# Nanobody swaps against a plasmid stabilization protein from Bacillota

Target, the plasmid stabilization protein: MKMEYEIIFSPRARKDFKKIDRETKTKVKEALKGILAVPPKGDIKKLKGFQGRFRLRVGYWRILYSLDRKIGELIVLEILPRKDAYK

Starting nanobody, numbered sequentially along the chain: QVKLQQSGGGLVQPGGSLRLSCAASESIEYIKAVGWYRQAPGNQRELVATIRSNGRTNYADSVKGRFTISRDNAKNTVYLQMNNLEPGDTAVYYCNLQLRPNLFSVTDYWGQGTQVTVSS

In silico complex, binder last:
């Protein structure tokens, strides 16, 4: 069965995406397409404690996302720099 | 908060055409859906057309073949091209934008509405 997901940005992810430069935006879009490949491509890690939540690494950036197989949606929740950038 | 600014309505004769526009204050790329609804006096608001993040469209049976929804991500604008208009198309048309804050909820934003009147 082919996994077809619609990629959707949360309001937070939309704000995050707006702030990044054009080159990084392109890399993020390409990386997100990679998640939809069969098999999925990219530096993907399943997050502990949250069912259906994942982290995709794109250079110095992390993309947090959730999957719902029943409705076929991939929701990008946040686009973050390195962890220490927030403290 | 997304703001939606509508334009393009008016008075037209049967068989005529109009193009409605809805400009969003933020990017419409990767949103859940954008769409058009309409409400005539004394009626419930009804779906006219939607376009999803992957480009899939859906139309009410009453408008299939006559109306076309489209969008321009560079301008953050969604359009409804309405051809072969009939008096039954007379209504206030509302654009709608659906967001997904998380897996479990959908948030709707509505434009201010624009009047379309089809009259001889």
């Amino acid at each position: 069965m082919k996994m077809e997901y619609e990629i959707i940005f949360s309001p937070r992810a939309r704000k995050d995406f707006k702030k990044i430069d054009r080159e990084t935006k392109t890399k993020v879009k390409e990386a997100l397409k990679g998640i939809l490949a069969v098999p999925p491509k990219g530096d993907i890690k399943k997050l502990k404690g949250f069912q259906g939540r994942f982290r995709l690494r794109v250079g110095y950036w992390r993309i947090l996302y959730s999957l719902d197989r029943k409705i076929g949606e991939l929701i990008v929740l946040e686009i973050l720099p390195r962890k220490d950038a927030y403290k | 908060q997304v703001k939606l600014q509508q334009s393009g309505g008016g008075l037209v004769q049967p068989g005529g055409s109009l193009r409605l526009s809805c400009a969003a204050s933020e990017s419409i790329e990767y949103i859940k859906a954008v769409g058009w609804y309409r409400q005539a006096p004394g009626n419930q608001r009804e779906l006219v057309a939607t376009i999803r993040s992957n480009g899939r469209t859906n139309y009410a049976d009453s408008v299939k073949g006559r109306f076309t929804i489209s969008r321009d991500n560079a301008k953050n604008t969604v359009y409804l091209q309405m051809n072969n208009l009939e008096p039954g198309d007379t209504a206030v048309y509302y654009c709608n934008l659906q967001l997904r804050p998380n897996l479990f909820s959908v948030t709707d934003y509505w434009g201010q509405g624009t009047q379309v009147t089809v009259s001889s």

All structures, and every gain, loss or lack of change described here, were computed rather than measured.

## CDR1 and CDR2

S53→L, in the binder's CDR2, was strongly disfavored by the calculation relative to the starting design, the first incumbent (the best design so far). The serine had only grazed target strand residues E6, I7 and I8, and the mutant could not be placed reliably. Leucine may have been too bulky so close to the strand.

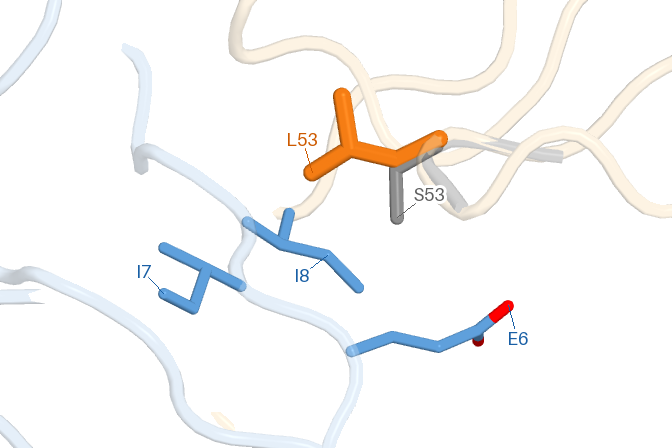
S53→L overlaid on the incumbent's pose near target E6, I7 and I8, with the old side chain gray, the new one orange and target residues blue. Only one of the repeated predictions is pictured each time, with dashes for its possible hydrogen bonds; the description keeps to bonds found in a majority of the models.

S27→N/Y30→W/R52→Y/N54→R gave a far poorer predicted binder, with no dependable pose. In the incumbent's CDR1, S27 hydrogen-bonded through its backbone to target R14, while Y30 packed against target I7, I8, F9 and K29 and paired backbones with F9. In CDR2, R52 formed a salt bridge and N54 a hydrogen bond with target E6. No single swap could be blamed.

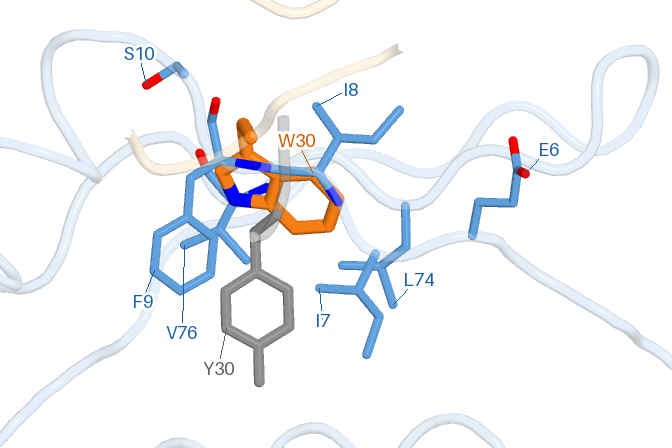
Y30→W overlaid on the incumbent's pose beside target E6 to S10, L74 and V76.

With E26→D/K32→L, both in CDR1, predicted binding was sharply reduced. Binder E26 had formed a salt bridge with target R14, and binder K32 had lain against target I8 while pairing with E73. The mutant's position was uncertain, and either the shorter acid or the missing positive charge could have been responsible.

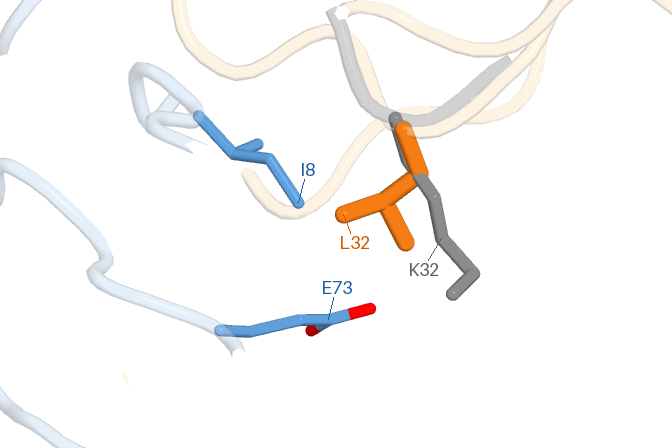
K32→L overlaid on the incumbent's pose near target I8 and E73.

Y30→L alone brought a large predicted loss, and no convincing complex emerged. Leucine is hydrophobic but branched, and probably could not reproduce the flat ring's fit against target I7, I8, F9 and K29.

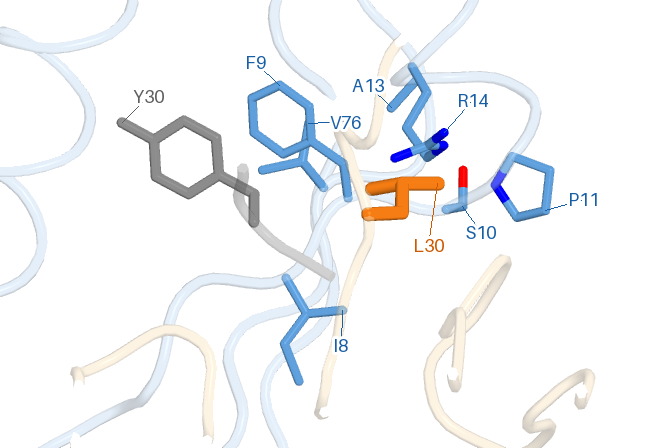
Y30→L overlaid on the incumbent's pose near target I8 to P11, R14 and V76.

## CDR3 and CDR1

The mutant E29→G/R100→S was predicted to bind much more weakly and had no settled pose. Binder E29 had formed a salt bridge with target K29, while R100 in CDR3 had stretched across target I8, E73 and I75, pairing with E73. Both charges and their supporting carbon chains were removed together, so their contributions could not be separated.

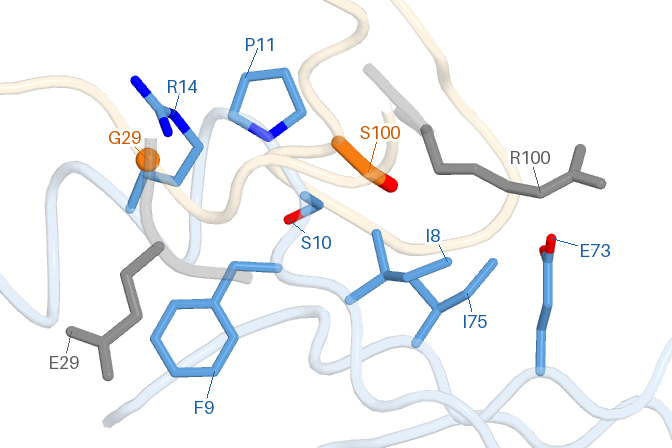
E29→G/R100→S overlaid on the incumbent's pose near target I8 to P11, R14, E73 and I75.

After P101→I in CDR3, predicted binding was essentially unchanged. Proline had brushed target S10, P11 and L77, and isoleucine still brushed S10 and P11. Binder K32 no longer packed on target I8, and binder R56 lost its salt bridge to target E4, at little apparent cost. The swap was not retained.

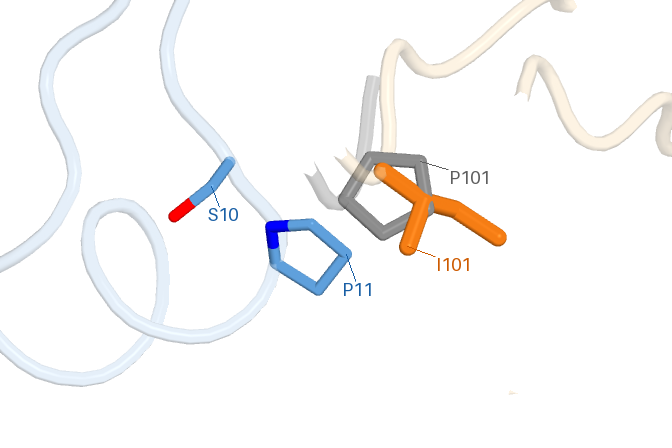
P101→I beside target S10 and P11.

The calculation heavily disfavored I28→D/Y30→D/L99→D/R100→V. Binder I28 had been in slight contact with target R14, and L99 with P11 and R14, whereas Y30 and R100 had packed firmly on the strand residues around I8. No trustworthy pose was found. Losing the ring and the long basic side chain was a plausible cause, though no swap was isolated.

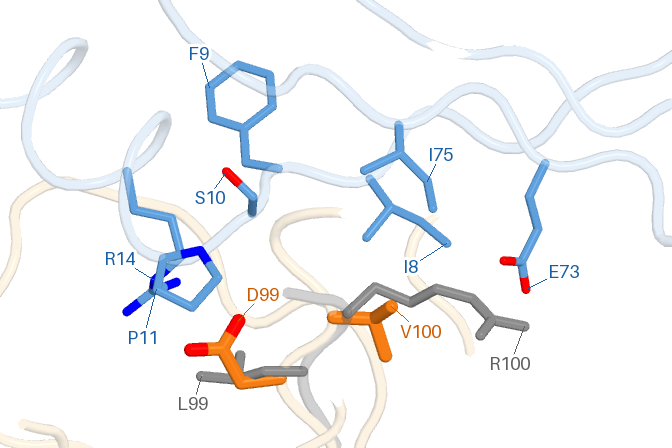
L99→D/R100→V overlaid on the incumbent's pose near target I8 to P11, R14, E73 and I75.

## Around target E6, F9 and R14

N54→D produced a much poorer predicted binder, without a well-defined complex. The CDR2 asparagine had packed against target E6 and hydrogen-bonded to it. Aspartate is nearly the same shape, but it lacks a side-chain hydrogen-bond donor, and its charge would probably repel the glutamate.

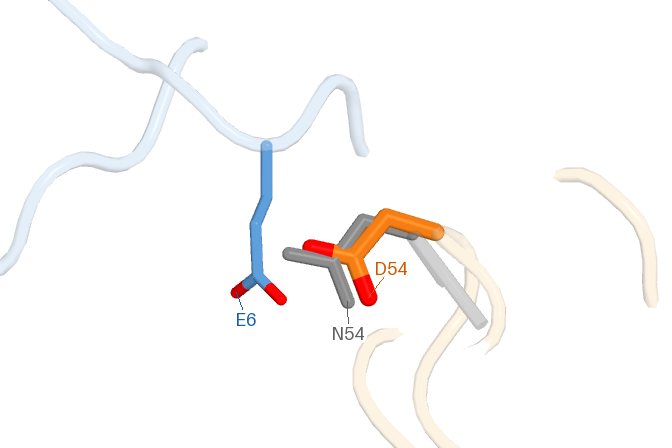
N54→D overlaid on the incumbent's pose beside target E6.

Predicted binding also fell steeply with Y30→N, and the mutant could not be positioned with confidence. A small polar amide presumably covered little of the largely hydrophobic surface that the ring had occupied around target I7, I8 and F9.

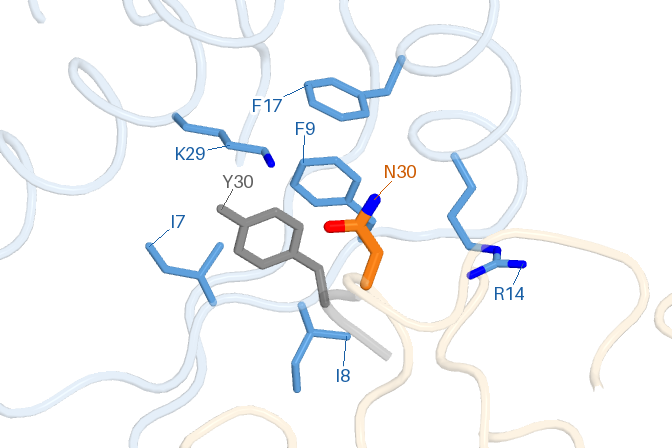
Y30→N overlaid on the incumbent's pose near target I7, I8, F9, R14, F17 and K29.

S27→T caused a large predicted loss and left the pose unresolved. The serine had bonded to target R14 through its backbone, which threonine shares, so the contacts did not explain the result. The added methyl group may have disturbed the shape of CDR1.

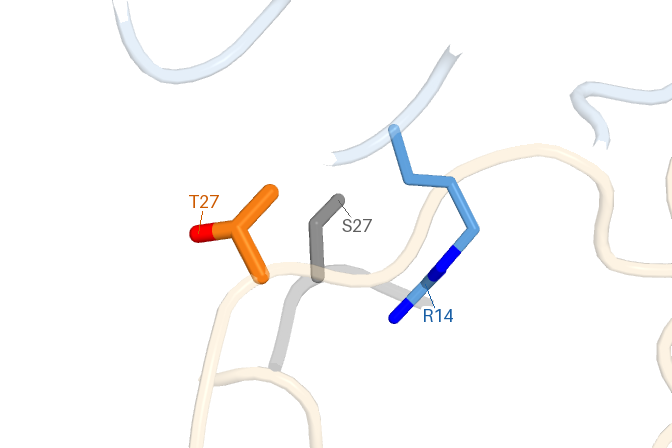
S27→T overlaid on the incumbent's pose near target R14.

The CDR1 mutant I31→V was predicted to bind more tightly and became the incumbent. Both side chains made only glancing contact with target I8 and R14, and the salt bridge from binder R56 to target E4 disappeared. These contacts offered no explanation, although a smaller residue might have let the loop settle better.

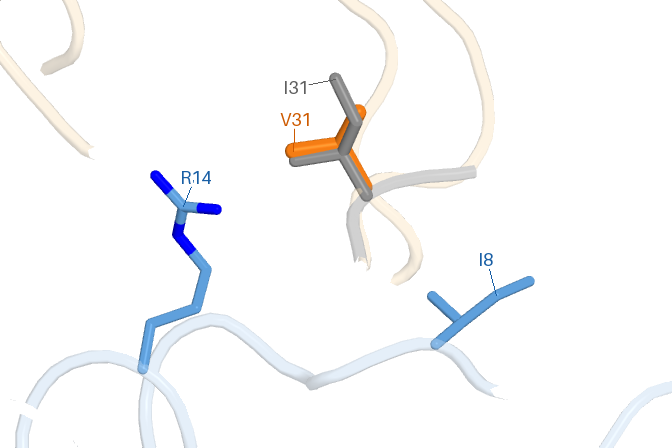
I31→V near target I8 and R14.

## CDR3 and the neighboring loops

R100→K, added to the V31 incumbent, was favored by the calculation and carried forward. In that incumbent, arginine had packed on target E73 and I75 and formed a salt bridge with E73. Lysine kept these interactions and also reached I8. Its slimmer, flexible chain may have fitted the two isoleucines better while still offering a positive charge.

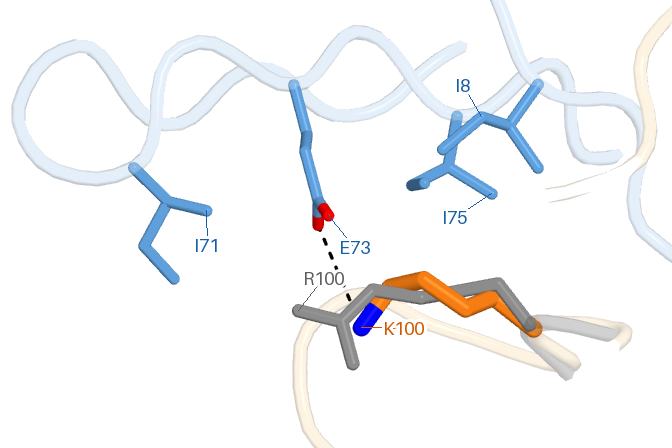
R100→K among target I8, I71, E73 and I75.

L103→N in CDR3 left predicted binding about the same and was not adopted. Leucine had rested against target S66, L67, D68 and I75, whereas asparagine made a hydrogen bond to S66. Binder K32 also lost its packing on target I8. The new polar contact may have roughly offset the lost packing.

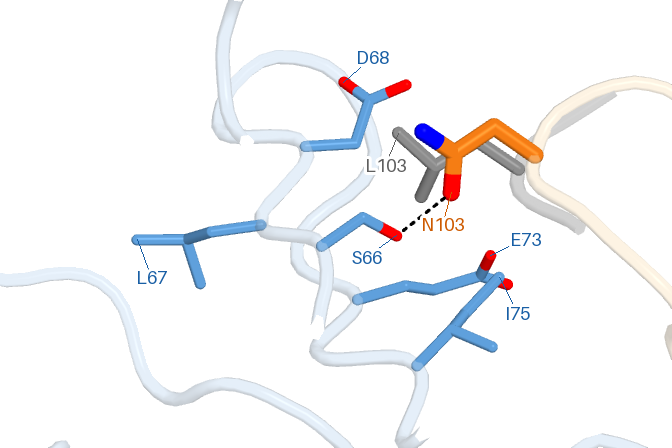
L103→N near target S66, L67, D68, E73 and I75.

Y30→L, repeated on the incumbent carrying V31 and K100, was again a far poorer predicted binder with no reliable pose. The gains elsewhere apparently could not replace the ring's packing on target I7, I8, F9 and K29.

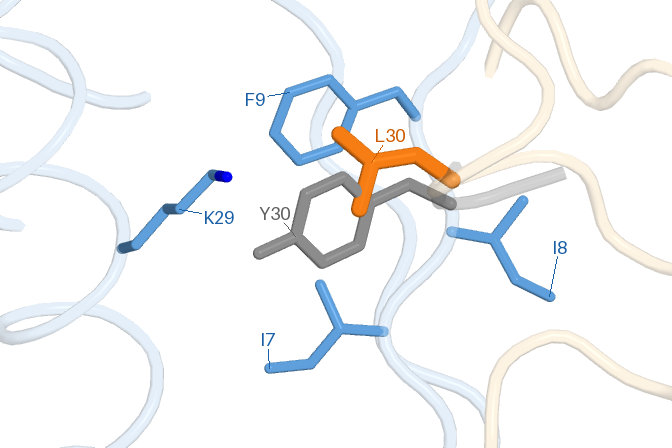
Y30→L overlaid on the incumbent's pose near target I7, I8, F9 and K29.

L99→D/F104→R, both in CDR3, yielded a predicted gain, and both swaps were kept. Leucine had by then been packing on target P11 and R14; aspartate stayed against P11 and formed a salt bridge with R14. Neither residue at binder position 104 touched the target consistently. Binder E26 gained packing on R14, while S27 lost its backbone bond to R14 and P101 its packing on P11.

The new charge pair was a plausible source of the gain, but an effect of R104 could not be excluded. L99→D had also been part of a strongly disfavored mutant, which suggested that the accompanying swaps had caused that loss.

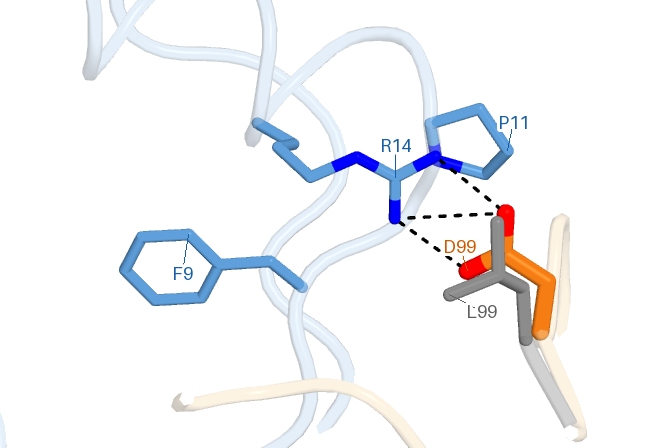
L99→D beside target F9, P11 and R14.

With Y30→F/N54→S/L103→I/V106→T, predicted binding was improved, and all four swaps were retained. Binder F30 preserved the tyrosine's packing and its backbone pairing with target F9, suggesting that the ring mattered more than the hydroxyl. Binder N54 had by then only packed on target E6, whereas S54 hydrogen-bonded to it through both backbone and side chain, as S53 now did too.

In CDR3, I103 kept the packing on target D68 and I75 but not S66, and position 106 had no lasting contact before or after. Binder K100 lost its salt bridge to target E73. The richer bonding around E6 may have driven the gain, but no swap was tested alone.

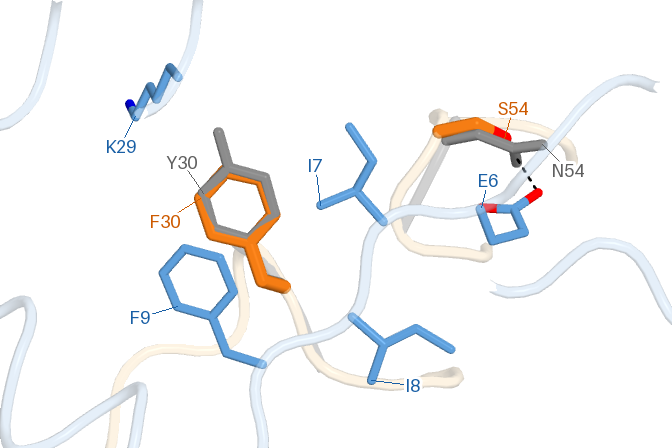
Y30→F/N54→S beside target E6, I7, I8, F9 and K29.

## The complex as a whole

This mutant was the best design overall, a far better predicted binder than the start, with a confidently modelled interface. It carried Y30→F/I31→V/N54→S/L99→D/R100→K/L103→I/F104→R/V106→T.

Final nanobody: QVKLQQSGGGLVQPGGSLRLSCAASESIEFVKAVGWYRQAPGNQRELVATIRSSGRTNYADSVKGRFTISRDNAKNTVYLQMNNLEPGDTAVYYCNLQDKPNIRSTTDYWGQGTQVTVSS

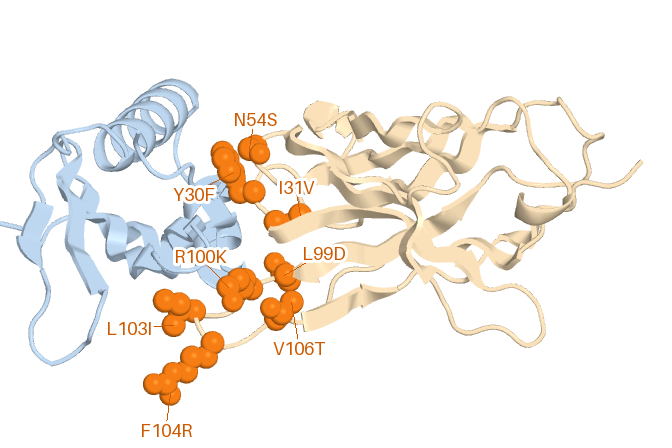
The final complex, with the target pale blue, the binder pale orange and the side chains that differ from the start as orange spheres.

## What the predictions favor

The predictions favored an aromatic ring, tyrosine or phenylalanine, at binder position 30, packed on target I7, I8, F9 and K29 and paired with the F9 backbone. Around target E6 they favored binder R52 and small, neutral hydrogen-bonding residues at 53 and 54. In the best design, acidic binder residues met the target's helices, with E26 and D99 on R14 and E29 on K29, while binder K32 paired with target E73.

Lysine was preferred to arginine at binder position 100, across target I8 and I75, and valine to isoleucine at 31. Positions 101 and 103 were more tolerant, and the salt bridge to target E4 appeared dispensable.

The calculations argued against leucine or asparagine at binder position 30, leucine at 53, aspartate at 54 and threonine at 27. Mutants that removed the charge of binder K32, or of E29 and R100, also fared badly, though those swaps were only tested in combinations.